The target was a toxin from the bacterial family Desulfovibrionaceae, or possibly one domain of that protein.

Target sequence: MAKVRITAAAKAHLLDIWAYTEAAWGASQADVYLKDIGAAFDRLAHTPHLGKARPEIHNDYRSLPVKIHVIFYTVTNSATNSVTFVNIIGVLHAKMDVAGRI

The starting design was a 70-residue minibinder: NKKKKYKKIKKKIKKKFKKYKKAKGKESLHPITKELLQLLFEVDDPDLVRLILAVIQAVADKAEEAEEQD

Structure prediction before any mutation:
């Protein structure tokens, strides 16, 4: 099972998603939406290569859709410890042009 | 000291969740998920990231249980 790390940019994306969803549908629905994103991070920790490879963005990038957002991440392995990391790079709205954003 | 920072942040997470459990039905007064996401900016340790995300899940699970009882 991999360990999840989250970049500063991705942390900001999560906070913005919560704020936007809370304003639109209230705190309970925003909490559920963040739970769904968190569950997707857990699925990636269990199966790091679950997402689609995105070499057109960057050689190491992968993506996994969650509702109307897309998780962008990388996978790194430590041969020394047999530890795998899932590095969450960003969580962007599915309609966003990702070029230059991650 | 990273060990001291780790214990401090873990204590903050537990305190926030305890407050949330007391607030029952007053979500607008204590948006705990927002506070937990803000706390992520202080966190680099994957074990603490996992703990924060687990608490966010627990908060959402309780909100879903309340809706199902209506």
């Amino acid at each position: 099972m991999a360990k999840v790390r989250i970049t500063a940019a991705a942390k900001a994306h999560l906070l913005d998603i919560w704020a936007y969803t809370e304003a639109a549908w209230g705190a309970s629905q925003a909490d559920v939406y963040l739970k769904d994103i968190g569950a997707a991070f857990d699925r990636l920790a269990h199966t790091p290569h679950l997402g689609k490879a995105r070499p057109e963005i960057h050689n190491d990038y992968r993506s996994l859709p969650v509702k109307i957002h897309v998780i962008f991440y990388t996978v790194t392995n430590s041969a020394t410890n047999s530890v795998t990391f899932v590095n969450i790079i960003g969580v962007l709205h599915a309609k966003m042009d990702v070029a230059g954003r991650i | 000291n990273k060990k001291k920072k780790y214990k401090k942040i873990k204590k903050k997470i537990k305190k926030k969740f305890k407050k949330y459990k007391k607030a029952k039905g007053k979500e607008s007064l204590h948006p705990i998920t927002k506070e937990l996401l803000q706390l992520l900016f202080e966190v680099d340790d994957p074990d603490l990231v996992r703990l924060i995300l687990a608490v966010i899940q627990a908060v959402a699970d309780k909100a879903e249980e309340a809706e199902e009882q209506d």

The site was mostly helical. The binder's second helix lay along the target's Lys11, Ala12, Leu14, Leu15 and Trp18 and reached across to Asp31 and Leu34. Its third helix ran from the target's strand residues Lys3, Arg5 and Ile6 to the helix carrying Asp31, Val32, Leu34 and Lys35. All structures here were modelled, so every effect on binding is a prediction and not a measurement. Each step made one or more substitutions in the reference, meaning the best design up to that point.

## Step 1: K34R

Per the model, binding after K34R moved sharply downward relative to the reference. The binder's Lys34, in the second helix, had rested against the target's Trp18, and arginine did the same while keeping the positive charge. Elsewhere, binder Ala60 lost touch with target Val32. These small differences did not explain so large a drop, and the starting design remained the reference.

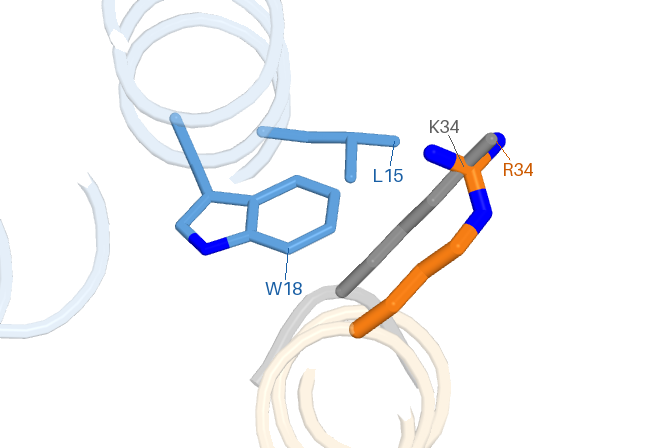
K34R near the target's Leu15 and Trp18, with the old side chain in gray, the new one in orange and target residues in blue. Each close-up shows one of several predicted models, with close polar atoms joined by dashes; the text goes by what most predictions agree on, which may be fewer bonds.

## Step 2: V59A

Introduced into the binder, V59A gave a lower predicted affinity. Val59, in the third helix, had only grazed the target's Asp31, and the smaller alanine made no lasting contact. Binder Glu67 gained a hydrogen bond to target Ser28, while binder Ala60 slipped off target Val32. The valine may have helped seat this helix, and it was retained.

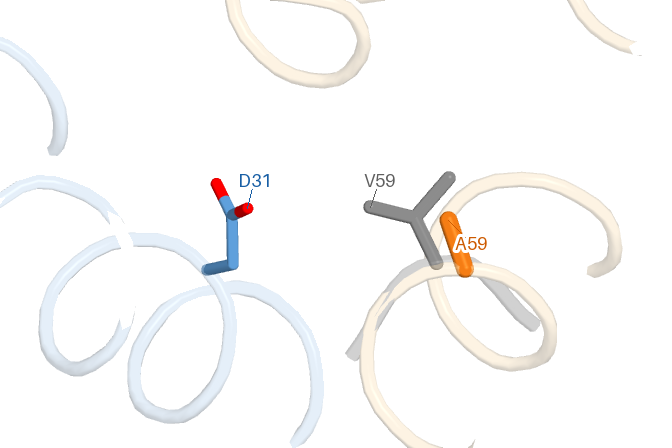
V59A beside the target's Asp31.

## Step 3: P46F and E64H

Once P46F and E64H were in place, the binder was predicted to bind far more loosely. These positions lay near opposite ends of the third helix. Pro46 had sat against the target's Lys3 and Arg5, while Glu64 had touched target Val32 and formed a salt bridge with target Lys35. The variant could not be placed reliably on the target, so its contacts were unknown, and neither substitution could be singled out. Both were dropped.

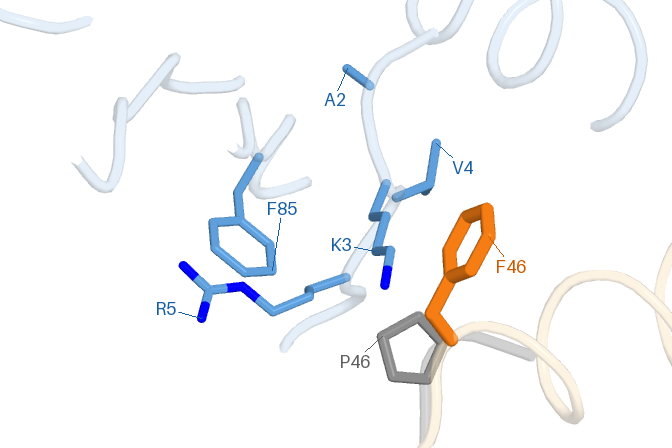
P46F among the target's Ala2, Lys3, Val4, Arg5 and Phe85.

## Step 4: T33I and L37F

Following T33I and L37F, the binder was expected to bind much more weakly. In the second helix, Thr33 had touched the target's Trp18 and Leu34 and hydrogen-bonded to its Asp31. Isoleucine, which has no hydroxyl, merely leaned on Asp31. Phe37 kept the leucine's hydrophobic partners, target Leu14, Leu15, Trp18 and Leu34.

Binder His30 gained contacts, but binder Gln38, Leu40 and Ala60 each lost some, suggesting that the binder had shifted. Either substitution could have contributed, and neither was kept.

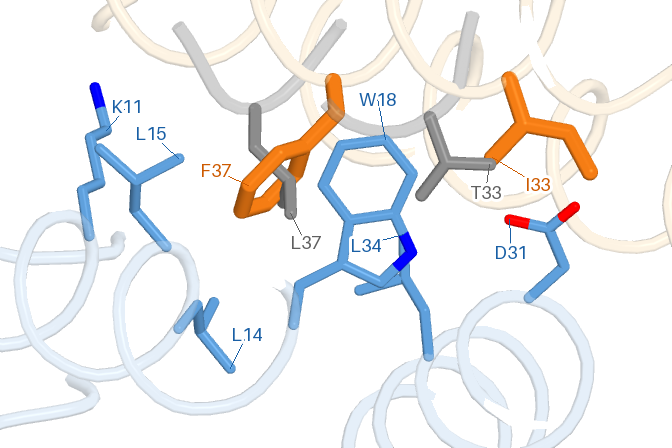
L37F and T33I with the target's Lys11, Leu14, Leu15, Trp18, Asp31 and Leu34.

## Step 5: P46A and I56V

With P46A and I56V, modelled binding moved downward from the reference. Ala46 still reached the target's Lys3 but no longer its Arg5, and Val56 met target Leu34 as isoleucine had. Binder His30 and Thr33 picked up contacts around target Asp31, while others with target Leu15, Val32 and Leu34 disappeared. Trimming two side chains in the third helix may have loosened the fit, though their effects could not be separated. The reference stood.

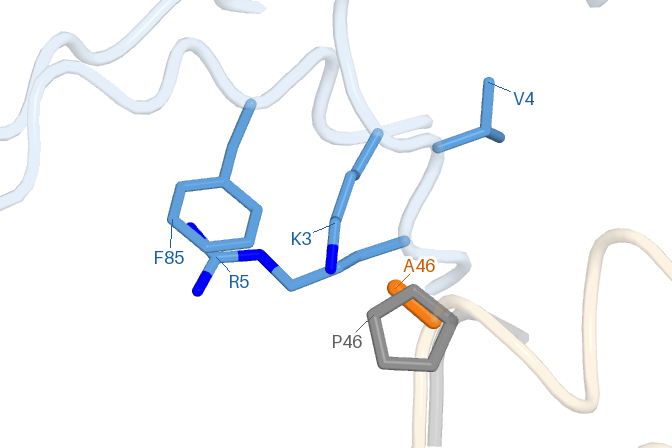
P46A next to the target's Lys3, Val4, Arg5 and Phe85.

## Step 6: E64M and A66I

Introduced together, E64M and A66I improved the predicted affinity. Met64 kept the glutamate's contact with the target's Val32 but gave up the salt bridge to target Lys35. Position 66 did not engage the target as alanine or as isoleucine. Elsewhere, binder His30 settled against target Ala27, and binder Thr33 left target Leu34.

A flexible, nonpolar methionine plausibly suited valine better, and exposed salt bridges often contribute little because water competes for both charges. Still, the gain belonged to the pair, and this variant became the reference.

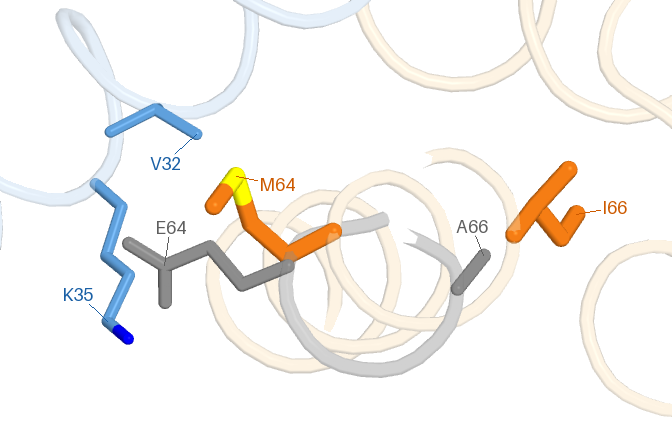
E64M and A66I with the target's Val32 and Lys35.

## Step 7: T33I

Once T33I was made on its own, the binder was predicted to hold the target more loosely. Isoleucine kept the contact with the target's Trp18, but it put a nonpolar group against target Asp31 where threonine had offered a hydrogen bond. Covering a carboxylate without giving it a partner is usually costly, which probably explained the loss. New contacts from binder His30 to target Glu22 and Asp31 did not make up for it, and Thr33 stayed.

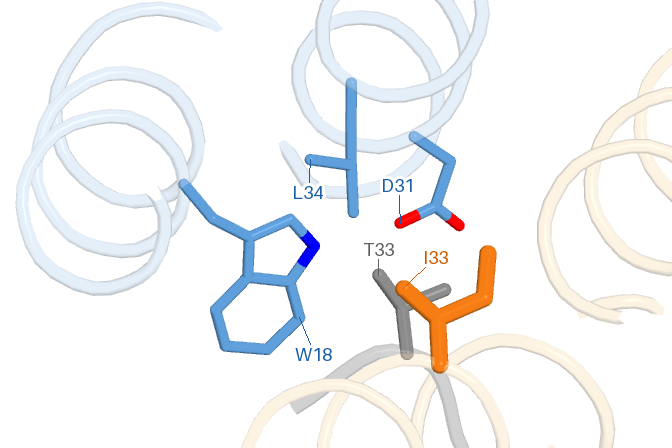
T33I amid the target's Trp18, Asp31 and Leu34.

## Step 8: K34D and V59L

Following K34D and V59L, computed binding was far weaker. The binder's Lys34 had lain against target Trp18, and Val59 had skimmed target Asp31, but no trustworthy arrangement emerged for the variant. Aspartate is short and negative, a poor stand-in for a long lysine beside an aromatic ring, and leucine may have crowded its surroundings. Both explanations remained guesses, and the pair was discarded.

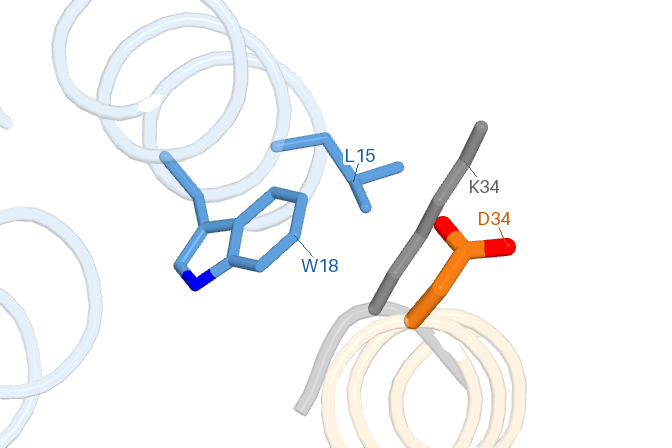
K34D near the target's Leu15 and Trp18.

## Step 9: K26R and A60E

The model put binding after K26R and A60E far below that of the reference. The binder's Lys26 had been at the fringe, just brushing target Ser28, whereas Ala60 had fitted against target Asp31 and Lys35. The variant's position on the target was too uncertain to read contacts from. A larger, negative side chain beside Asp31 was the likelier culprit, but it was not tested alone. Neither substitution went forward.

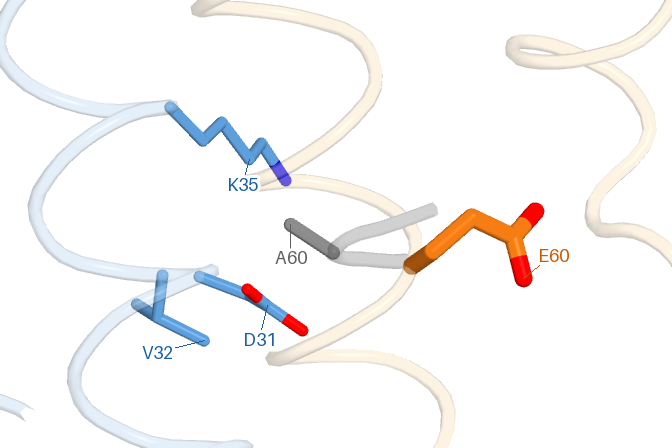
A60E, with the variant laid onto the earlier design's pose, beside the target's Asp31, Val32 and Lys35.

## Step 10: D61E

Introduced into the third helix, D61E left the predicted affinity about the same. Asp61 had formed a salt bridge with the target's Lys35, which the longer glutamate only just reached. Binder Thr33 drew closer to target Asp31, and binder Leu37 lost target Leu14. The exact geometry of this charge pair apparently mattered little, and the reference was unchanged.

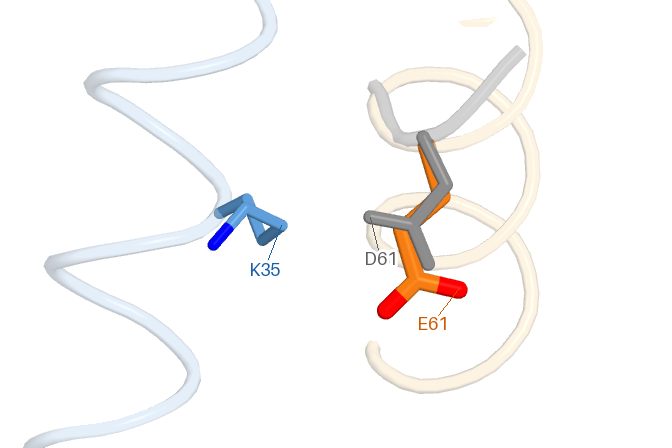
D61E alongside the target's Lys35.

## Step 11: F41Q

Once F41Q was in place, the binder was predicted to bind more tightly. Its Phe41, at the end of the second helix, had lain against the target's Lys11 and Ala12. Glutamine gave up Ala12 but stayed against Lys11 and hydrogen-bonded to that residue's backbone, while binder Leu40 lost its own backbone hydrogen bond to Lys11. An amide can satisfy a polar backbone group as a phenyl ring cannot, which may be why it suited this edge of the site. The variant became the reference.

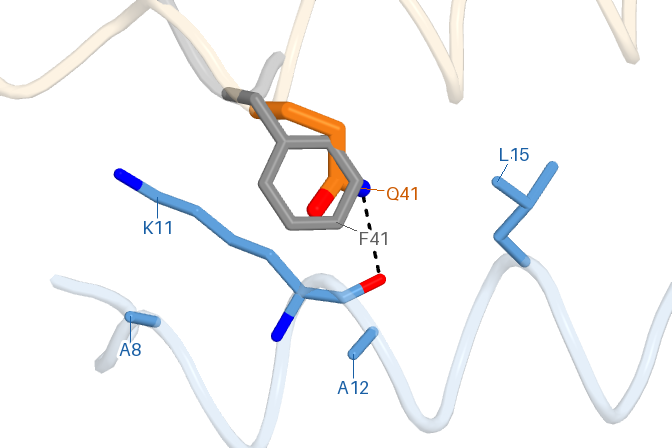
F41Q with the target's Ala8, Lys11, Ala12 and Leu15.

## Step 12: K34R

Following K34R in this newer reference, the binder was expected to bind about as strongly as before. Arginine again took over the lysine's contact with the target's Trp18, and nothing else shifted. The same substitution had been very costly in step 1, so its effect seemed to depend on the surrounding design, for reasons the contacts did not reveal. Lys34 was kept.

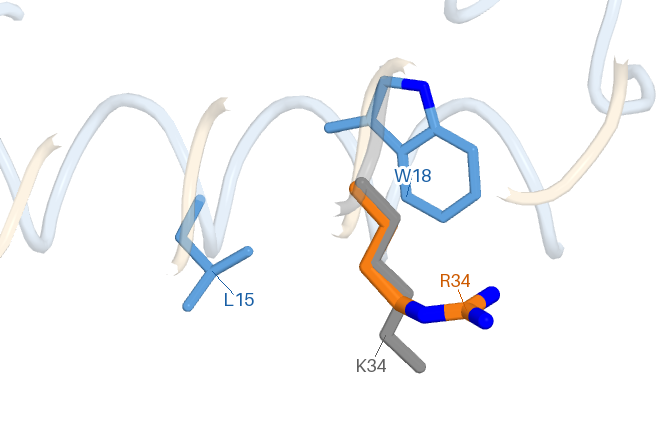
K34R beside the target's Leu15 and Trp18.

## Step 13: T33I

Per the model, binding after T33I fell steeply relative to the reference. Isoleucine again touched the target's Trp18 and Asp31 without the threonine's hydrogen bond. Binder His30 hydrogen-bonded to target Glu22 and Asp31, but binder Leu37, Gln38 and Leu40 lost their hold on target Leu14, Leu15 and Lys11, respectively. This suggested that the hydroxyl helped position the whole second helix, and the substitution was rejected.

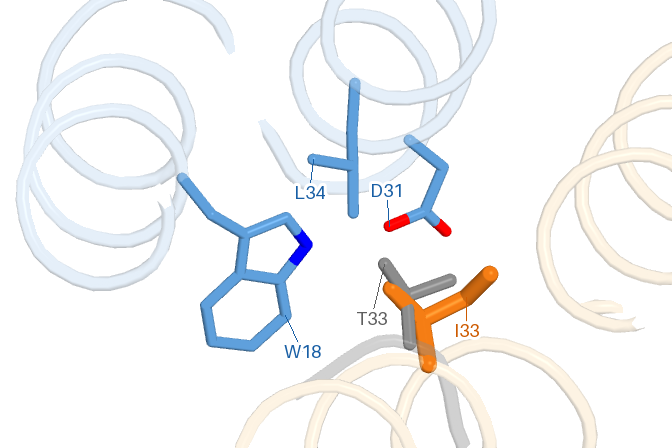
T33I with the target's Trp18, Asp31 and Leu34.

## Step 14: K34R and A63E

Together, K34R and A63E gave a much poorer predicted affinity. Arg34 stayed on the target's Trp18. Ala63, in the third helix, had lightly touched target Ser28 and Asp31; glutamate hydrogen-bonded to Ser28 but brought its negative charge close to Asp31. Binder Leu40 regained its backbone hydrogen bond to target Lys11, and binder His30 left target Ala27. Since K34R alone had been neutral in this reference, suspicion fell on the glutamate. The pair was dropped.

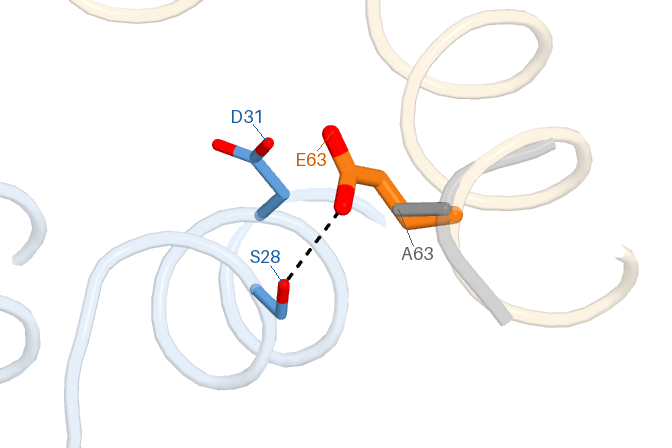
A63E near the target's Ser28 and Asp31.

## Step 15: A63E

With A63E as the only substitution, the binder was predicted to bind far more loosely. The glutamate pressed against the target's Asp31, which alanine had scarcely reached, and no other contacts changed. This showed that A63E was sufficient for a large loss, most likely through repulsion between the neighboring carboxylates. Ala63 remained.

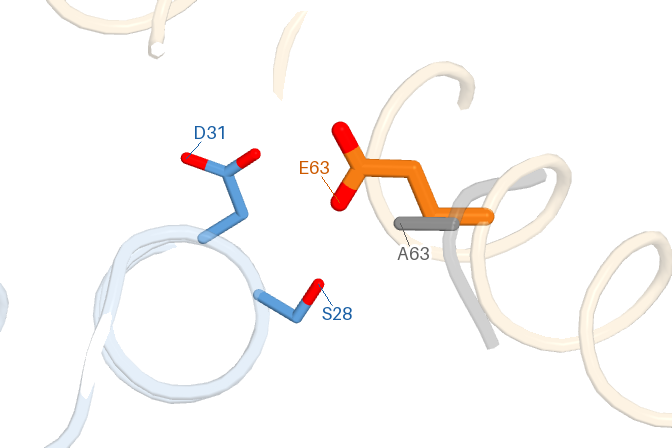
A63E on its own, with the target's Ser28 and Asp31.

## Step 16: L39F

Following L39F, modelled binding was much weaker. Neither leucine nor phenylalanine at this second-helix position made lasting contact with the target. Binder Gln38 lost target Leu15, and binder Leu40 recovered its backbone hydrogen bond to target Lys11. These changes hardly accounted for the result, though the bulky ring may have disturbed the binder's own packing. Leu39 was retained.

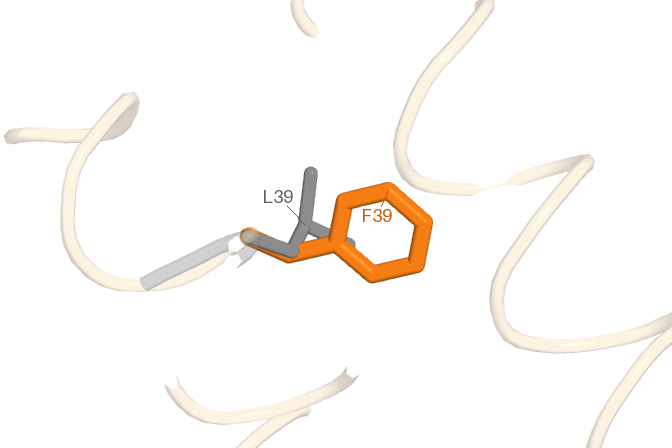
L39F, with no target residue close enough to be drawn.

## Step 17: D44E and Q57K

In the model, binding after D44E and Q57K moved neither up nor down to any real extent. In the loop after the second helix, Glu44 preserved the aspartate's salt bridge to the target's Lys11. Lys57 lay against target Lys35 as glutamine had, perhaps because long lysines can touch while keeping their charges apart. Binder Gln38 lost its contact with target Leu15. The pair was tolerated but not carried forward.

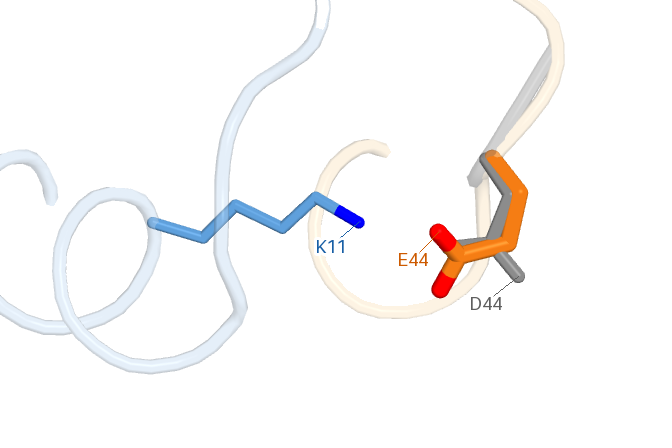
D44E next to the target's Lys11.

## Step 18: E35Q and A63E

Introduced into the binder, E35Q and A63E severely compromised the predicted affinity. The binder's position 35 stayed clear of the target with either side chain. Glu63 hydrogen-bonded to target Ser28 but again sat near target Asp31, and binder His30 lost target Ala27. A63E alone had caused a large loss, so removing a negative charge elsewhere evidently did not rescue it. Neither was kept.

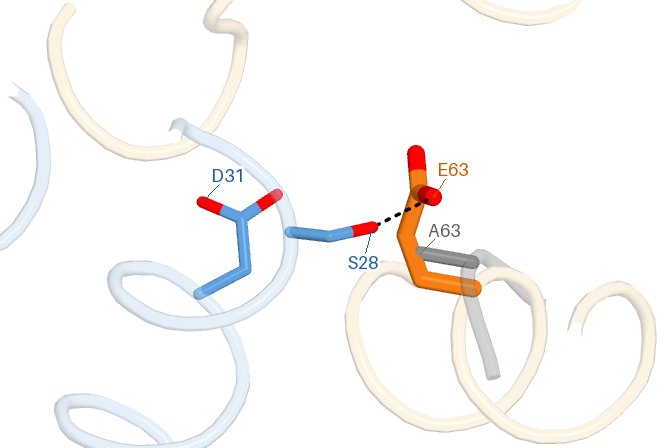
A63E beside the target's Ser28 and Asp31.

## Step 19: Q38M

Once Q38M was made, the binder was predicted to bind essentially as before. Methionine lay against the target's Leu15 just as glutamine had, with no changes elsewhere. The two are similar in length, so this contact may have depended more on reach than on polarity. The reference stood.

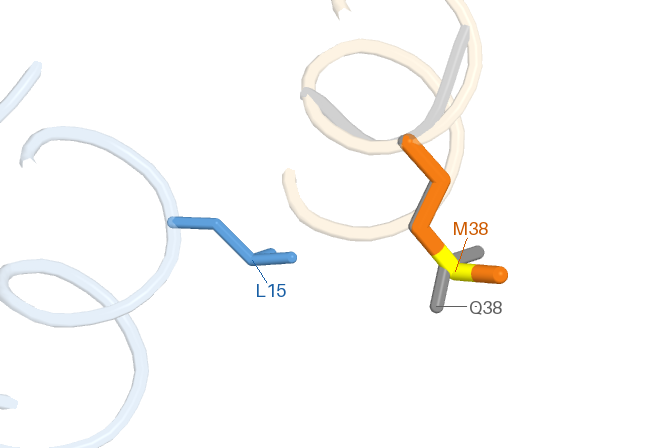
Q38M against the target's Leu15.

## What the predictions favor

The best design was the reference from step 11, carrying F41Q, E64M and A66I. It was predicted to bind far better than the starting design, and its interface was modelled with confidence.

Final sequence: NKKKKYKKIKKKIKKKFKKYKKAKGKESLHPITKELLQLLQEVDDPDLVRLILAVIQAVADKAMEIEEQD

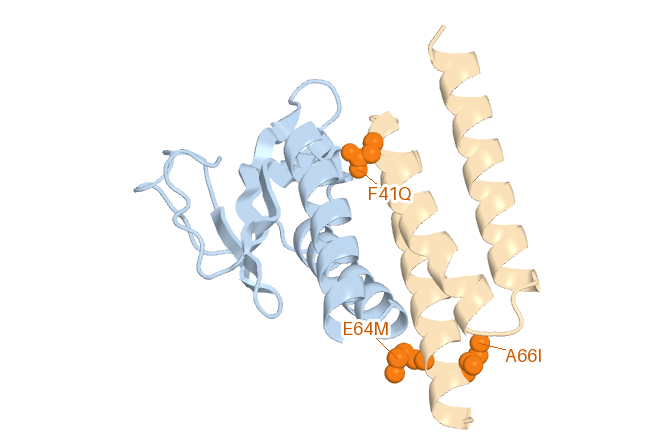
The whole final complex, with the target in pale blue, the binder in pale orange and side chains that differ from the start as orange spheres.

The predictions favored a hydrophobic center with well-matched polar edges. The binder's Leu37 lay among the target's Leu14, Leu15, Trp18 and Leu34, with binder Ile56 also on Leu34 and binder His30, Thr33 and Lys34 around Trp18. The binder's Pro46 and Val49 met the target's strand at Lys3 and Ile6.

Near target Lys11, the model preferred a hydrogen-bonding glutamine to phenylalanine at binder position 41, with an acidic residue at 44 making a salt bridge. Near target Val32, it favored nonpolar Met64, although only as tested together with Ile66. Binder positions 38, 44, 57 and 61 accepted the alternatives tried, with no clear gain.

The target's Asp31 appeared to be the least forgiving neighbor. The predictions favored a hydrogen-bond donor, threonine, at binder position 33, valine over alanine at 59, and small, uncharged residues at 63 and probably 60. They argued against covering Asp31 with a nonpolar side chain from position 33, bringing another carboxylate close to it, or putting a bulky ring at binder position 39, even though that position did not touch the target.